# A nanobody against a DUF4286 family protein

The nanobody covers a largely helical surface of a DUF4286 family protein from Pseudomonadota. Aromatic and aliphatic side chains from the helices join tryptophans from the strands in a hydrophobic patch, with glutamates and glutamines nearby.

Target sequence: MLIARWNIDVRFGQKNNFTSAYKKWSEEVGNKVGLSQDKLRVTTGSIGVNESRFECEYTVESLEQLQKMWEDMSTMEAHQQFGKDLEPIIVSGSNRWEVFRVVDF

Starting nanobody (VHH): QLQLVESGGGLVQAGGSLRLSCTASGSRPIMGWFRQGPGKEREFVAYIFVLLGRTYYADSVKGRFTISRDNAKNTLYLQMNSLKSEDTAVYYCAARDVFPPLDAVWGKGTRVTVSS

The two are predicted to dock like this:
Amino acid sequence: MLIARWNIDVRFGQKNNFTSAYKKWSEEVGNKVGLSQDKLRVTTGSIGVNESRFECEYTVESLEQLQKMWEDMSTMEAHQQFGKDLEPIIVSGSNRWEVFRVVDF
Amino acid sequence: QLQLVESGGGLVQAGGSLRLSCTASGSRPIMGWFRQGPGKEREFVAYIFVLLGRTYYADSVKGRFTISRDNAKNTLYLQMNSLKSEDTAVYYCAARDVFPPLDAVWGKGTRVTVSS
């Protein structure tokens, strides 16, 4: 079990535009590539993390599944449109992916 | 900030070989090489999906060029064999995410000149 976490800084005043674009992406792309809302958690900073920072996490079973999801979404026009919608509202160069292995006990 | 620094370019005779390197301060799911010849548009050469190491090549370089990555050194390579004069270009290292599909981060480039 893996957690894939996307980190991004959103420009001042653009949080509502960001959440709207992400919601649209989730409906048009995410649901079609196996990223259902029950596997997705979106958080923003509160204490100890800047409020401009969004962290979006989803659960995958393997790196193969993660790569397959990424390959599938890259063929979708709505996915490319998401990038265009984000470019003016995020801080350039702030995006980062992290992958974690879930520890069971 | 992700930074990409290319090296290994130079002058080589047709039929020769070069290995380009790209040292990165981090990684993205897709890393690759592009090139821009004199008076031409920048064109795709090769890329790698770093998670599982799948590689893709432009038809013009297939069988002659090999892309690879050293995960421990965070370094991307392009082994160029059987070089032709049409391979003369500035070679750029690039990295990007699939999600979000934003513009790639580019290095400054390294010049390769293939003489006949």

All structures and outcomes here are computed, with no experimental confirmation. Numbering is sequential along each chain and follows no antibody scheme. Each design mutates the baseline, the best binder so far, and is compared with it.

## The helix around target W70

The bottom line on R54→G/V98→L is poorer predicted binding. In the baseline, R54 in the binder's CDR2 loop forms a salt bridge with target E71, while V98 in CDR3 rests against target W70 and M73. The variant cannot be placed reliably, so the cost of each mutation is unclear.

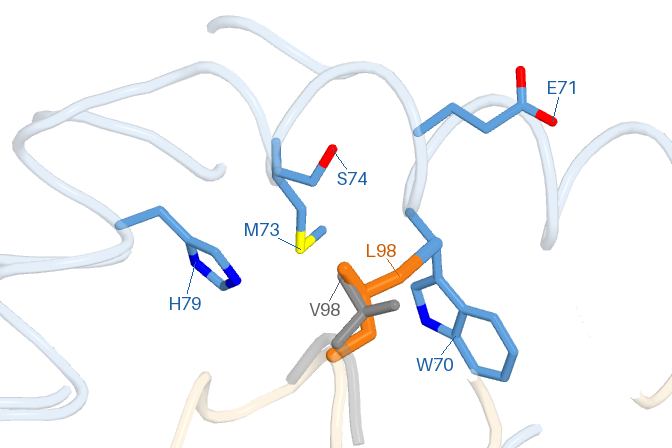
V98→L near target W70, M73 and H79, with the old side chain gray, the new one orange and target residues blue. Dashes in these pictures mark polar contacts in a single prediction; the text goes by what most predictions agree on, which may be fewer bonds.

If F49→I/L51→Q/V98→S is introduced, binding is predicted to weaken greatly. In CDR2, F49 lies against target Q67 and E71, and L51 against target L66 and W70. No dependable pose emerges, but removing a ring and making two hydrophobic side chains polar plausibly leaves this helix poorly covered.

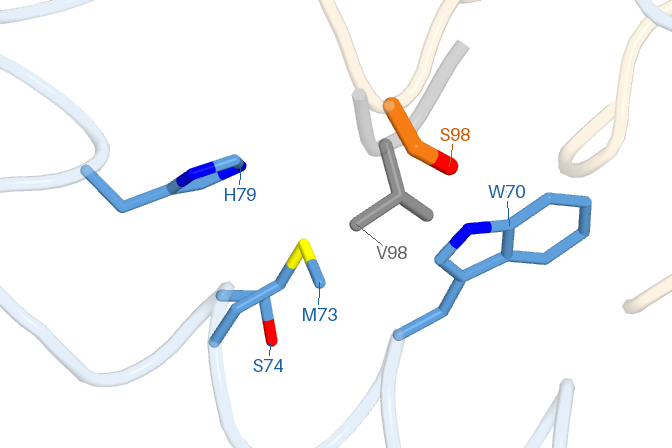
V98→S, laid onto the baseline pose, beside target W70, M73 and H79.

Following Y56→K/V98→F, the modelled complex shows essentially unchanged binding. Binder F98 keeps the contact with target W70 and the backbone hydrogen bond to H79, so a ring can fit here. Binder Y56 only grazes target E71, and K56 finds no lasting partner. The starting sequence remains the baseline.

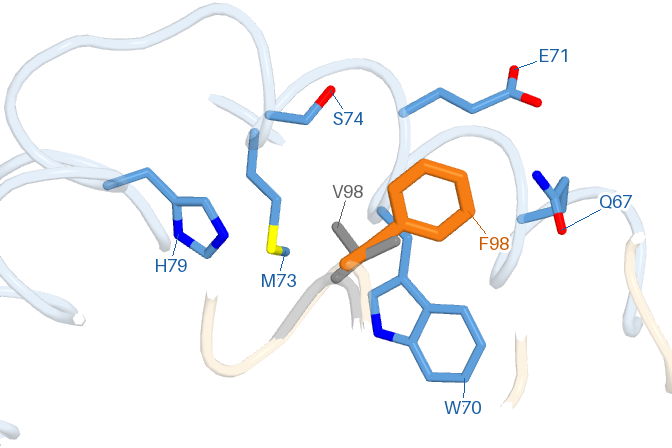
V98→F beside target W70, E71 and H79.

## The hydrophobic patch under CDR3

For P100→F/L102→D, the verdict is little change in predicted binding, and neither mutation is kept. Binder P100 touches target W6, F82 and L86; the larger F100 gives up F82 but reaches I8, G83, I90 and N95. This may compensate for binder L102, whose contact with target I90 disappears with aspartate.

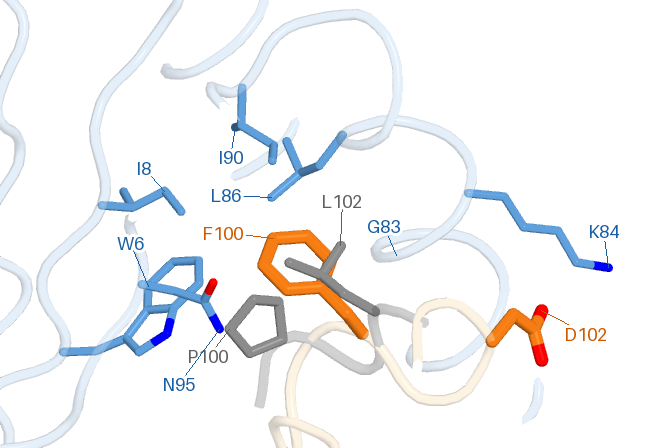
P100→F/L102→D among target W6, I8, K84, L86 and I90.

Introducing L52→D/R54→A/L102→F is expected to weaken binding. Binder L52 lies against target E64 and Q67, so aspartate would bring like charges together, while alanine removes the salt bridge to target E71. This remains an inference, since the variant's position is uncertain.

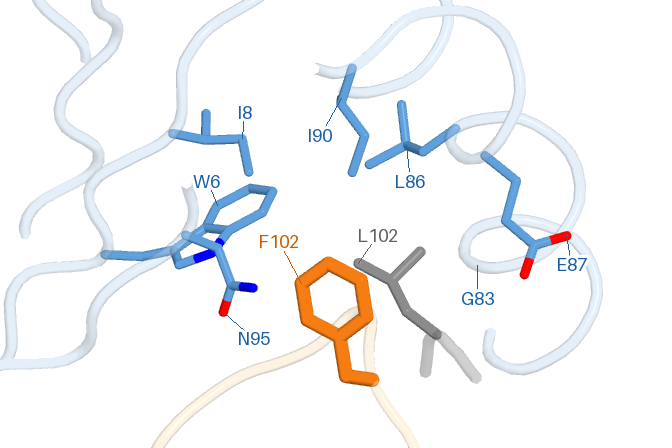
L102→F near target W6, L86 and I90.

After L52→W/F99→G/P100→I, the complex shows impaired predicted binding and no trustworthy pose. In the baseline, binder F99 nestles among target W6, Y22, W25, M73, H79, F82 and W97. Glycine probably leaves that pocket empty, and losing the adjacent proline may loosen the loop.

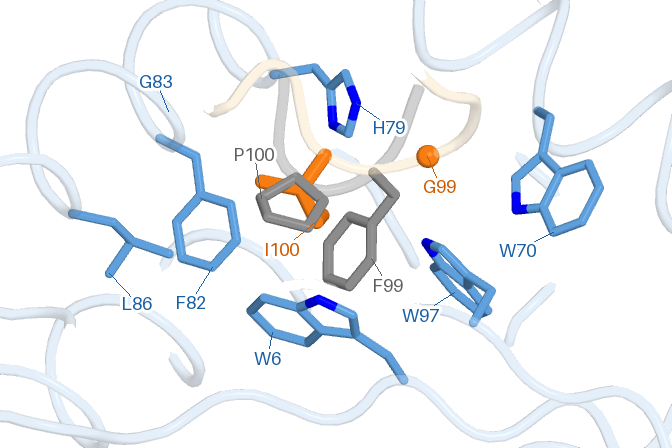
F99→G/P100→I among target W6, H79, F82 and W97.

The result for F49→V/L52→H/P100→V is much poorer predicted binding. Valine offers less surface than binder F49 to target Q67 and E71, and the other mutations alter side chains facing target E64 and L86. Without a reliable pose, these effects cannot be separated.

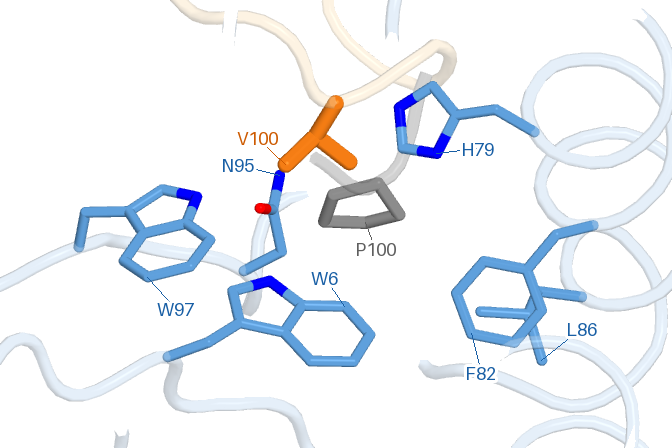
P100→V near target W6, F82 and L86.

If the binder carries L51→S/P100→F/L102→S, its predicted binding weakens. Serines replace leucines that cover target L66, W70 and I90, and the new contacts are unresolved. Because F100 is tolerated alongside a polar residue at 102 in an earlier design, suspicion falls on the loss of binder L51.

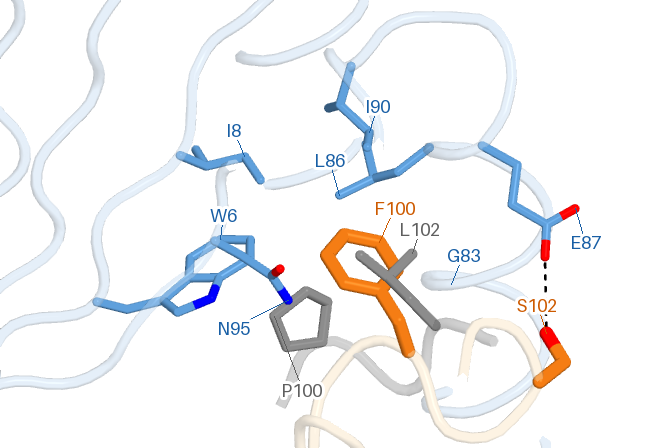
P100→F/L102→S among target W6, I8, L86 and I90.

## Aromatic contacts and their polar neighbors

Following F49→M/D97→R, computed binding is impaired. Binder D97, in CDR3, hydrogen-bonds to target N95, an arrangement that a long, positive arginine may not reproduce. Methionine meanwhile removes the flat ring beside target Q67 and E71. The variant is too uncertainly placed to test either explanation.

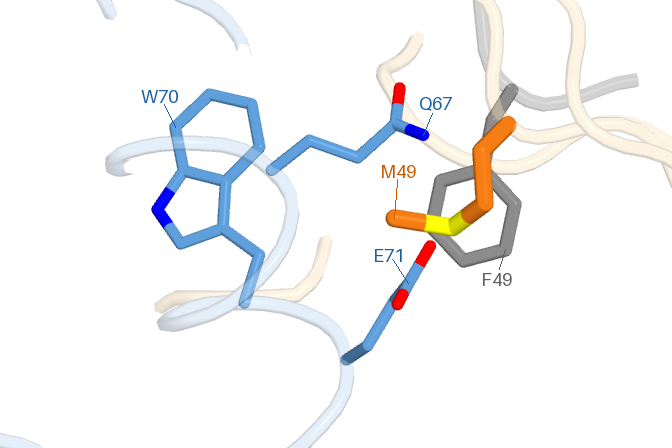
F49→M beside target Q67, W70 and E71.

The bottom line on L51→I/F99→Y/L102→V is poorer predicted binding, with no clear pose. These are conservative changes, but tyrosine may bury an unpaired hydroxyl near target W25 and F82. The β-branched replacements may also fit target W70 and I90 less well than the leucines do.

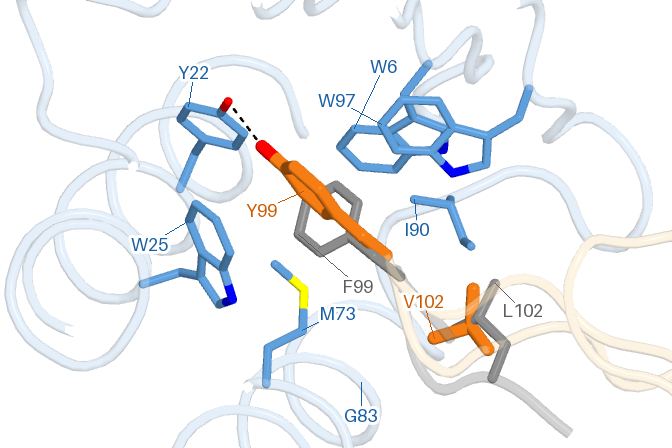
F99→Y/L102→V among target W6, Y22, W25, I90 and W97.

If D97→L/P100→E is introduced, binding is expected to weaken. Leucine's side chain cannot hydrogen-bond to target N95, and glutamate would put a charge against hydrophobic target W6, F82 and L86. Both mismatches are plausible, although the new contacts are unknown.

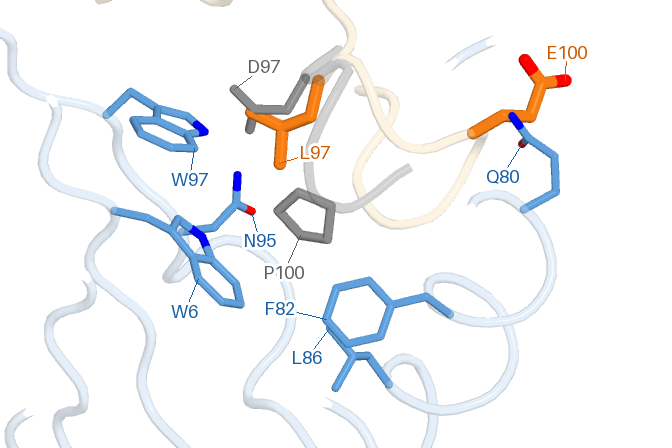
D97→L/P100→E, laid onto the baseline pose, near target W6, F82, L86 and N95.

Following R28→L/R54→T, modelled binding is about the same. Neither side chain at position 28, in CDR1, holds onto the target. Binder T54 trades the salt bridge with target E71 for a hydrogen bond to Q67, suggesting that the bridge is replaceable. Neither mutation is carried forward.

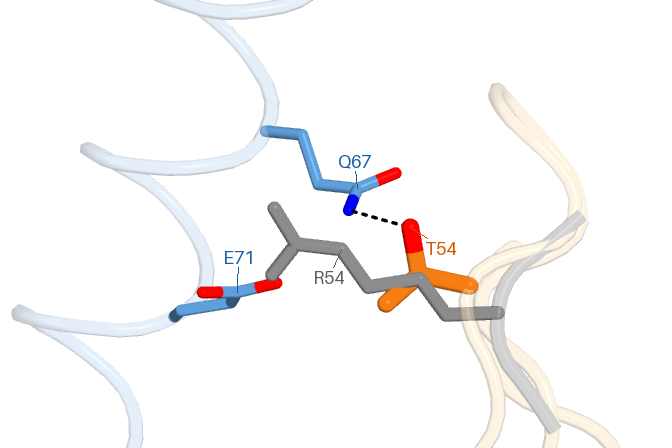
R54→T beside target Q67 and E71.

The verdict on P29→Y/F49→N/P100→I is weaker predicted binding. Binder P29, in CDR1, sits against target W70. The design replaces both this proline and the one facing target F82, and puts a small amide in place of the ring beside target Q67. With no dependable pose, the cause stays open.

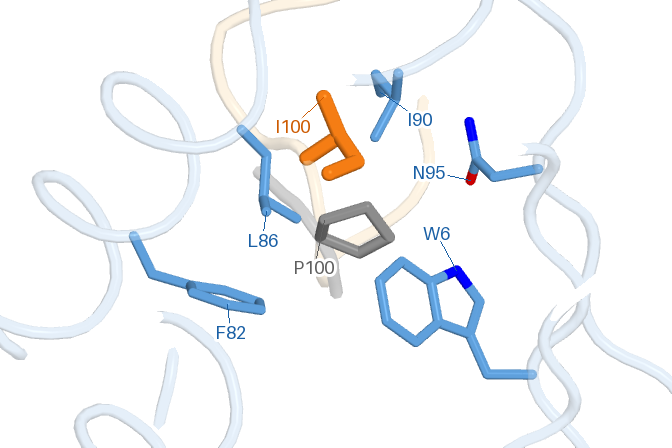
P100→I near target W6, F82 and L86.

If F49→Y/F99→V is introduced, binding is predicted to improve greatly, and this design becomes the baseline. Binder Y49 keeps the ring against target Q67 and E71 and also reaches W70. The smaller V99 retains only target W6, H79 and F82 from the pocket.

Elsewhere, binder P29 now meets target W97, and binder D97 gains hydrogen bonds to target W6 and W97, whose indole NH groups suit a carboxylate. The loops may be settling into a better fit, but neither mutation can take sole credit.

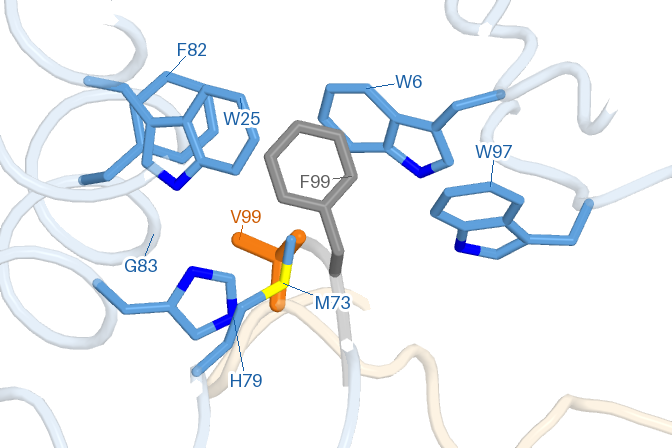
F99→V among target W6, W25, H79, F82 and W97.

## The edges of the interface

After P29→Y/D103→N, the complex shows roughly unchanged predicted binding, and the baseline stands. Binder Y29 touches target W70 and W97, as proline does. N103 loses the aspartate's hydrogen bonds to target S92 and G93, and binder D97 loses those to the tryptophans. Gains elsewhere, including binder V98 against target M73, may offset this.

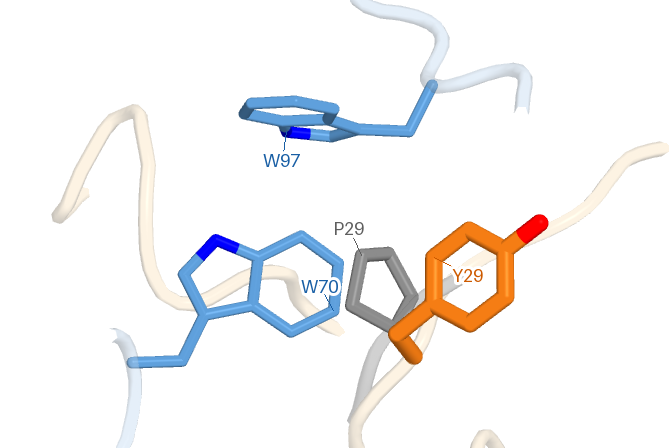
P29→Y beside target W70 and W97.

The result for R54→S/L102→D is far poorer predicted binding, so both mutations are dropped. In this baseline, binder L102 lies among target W6, G83, L86, E87 and I90, whereas D102 makes no stable contact. Binder S54 swaps the salt bridge for a hydrogen bond to target Q67, much like the tolerated threonine. The leucine is therefore the likelier loss, with no binder F100 to compensate this time.

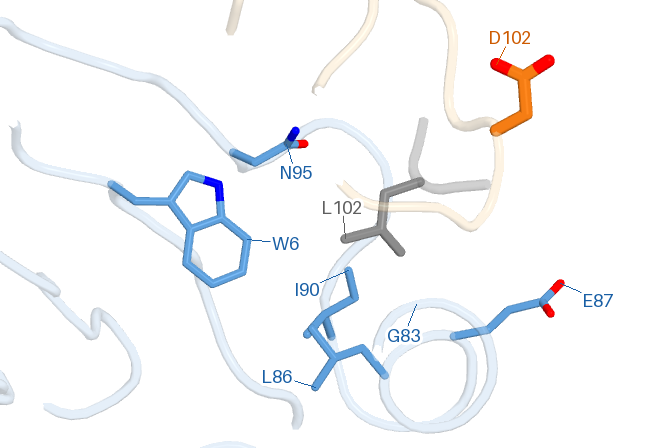
L102→D near target W6, L86, E87 and I90.

If R54→K/V99→F/P101→G is introduced, predicted binding improves, and all three mutations are kept. Binder K54 preserves the salt bridge to target E71, and the restored F99 again reaches target W25 and W97. Binder G101 only brushes target G83 and K84, where proline rests, but its flexibility may help CDR3 seat the ring. Binder P100 gains target H79, while binder L102 lets go of target W6 and I90. The share of each mutation is unknown.

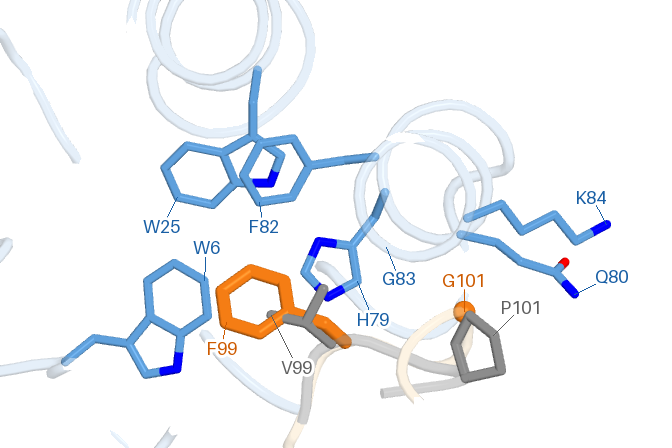
V99→F/P101→G among target W6, W25, H79, F82 and K84.

## The interface as a whole

This last design is the best overall, differing from the start by F49→Y/R54→K/P101→G. Its predicted binding is far better than that of the starting nanobody, and its interface is modelled with moderate confidence.

Final nanobody: QLQLVESGGGLVQAGGSLRLSCTASGSRPIMGWFRQGPGKEREFVAYIYVLLGKTYYADSVKGRFTISRDNAKNTLYLQMNSLKSEDTAVYYCAARDVFPGLDAVWGKGTRVTVSS

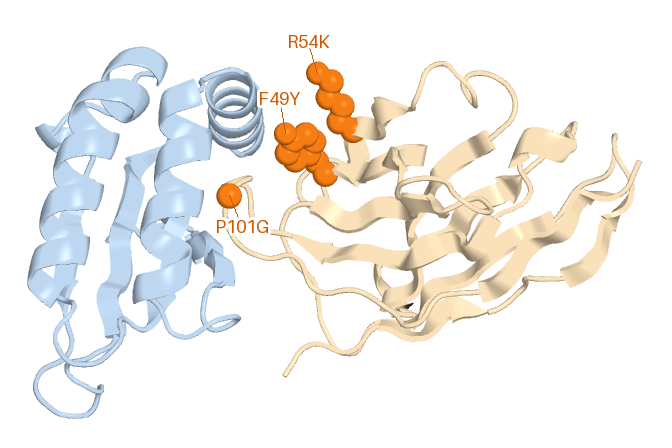
The final complex, with the target pale blue, the binder pale orange and side chains that differ from the start as orange spheres.

Along the target helix from L63 to E71, the predictions favor an aromatic residue at binder position 49, with tyrosine in both improved designs, and leucines at 51 and 52. A positive residue at 54 pairs with target E71, although threonine appears acceptable.

In CDR3, they favor aspartate at 97 to hydrogen-bond with target W6, N95 and W97, and valine or phenylalanine at 98 and 99 to meet the target's aromatic residues. The best design follows these with proline at 100, glycine at 101 and leucine at 102, which covers target L86.

Since every design combines mutations, the cautions are tentative. The predictions disfavor losing the ring at binder position 49, polar residues at 51 or 52, replacing D97, glycine or tyrosine at 99, and a negative charge at 100, or at 102 without a neighbor to cover the hydrophobic patch.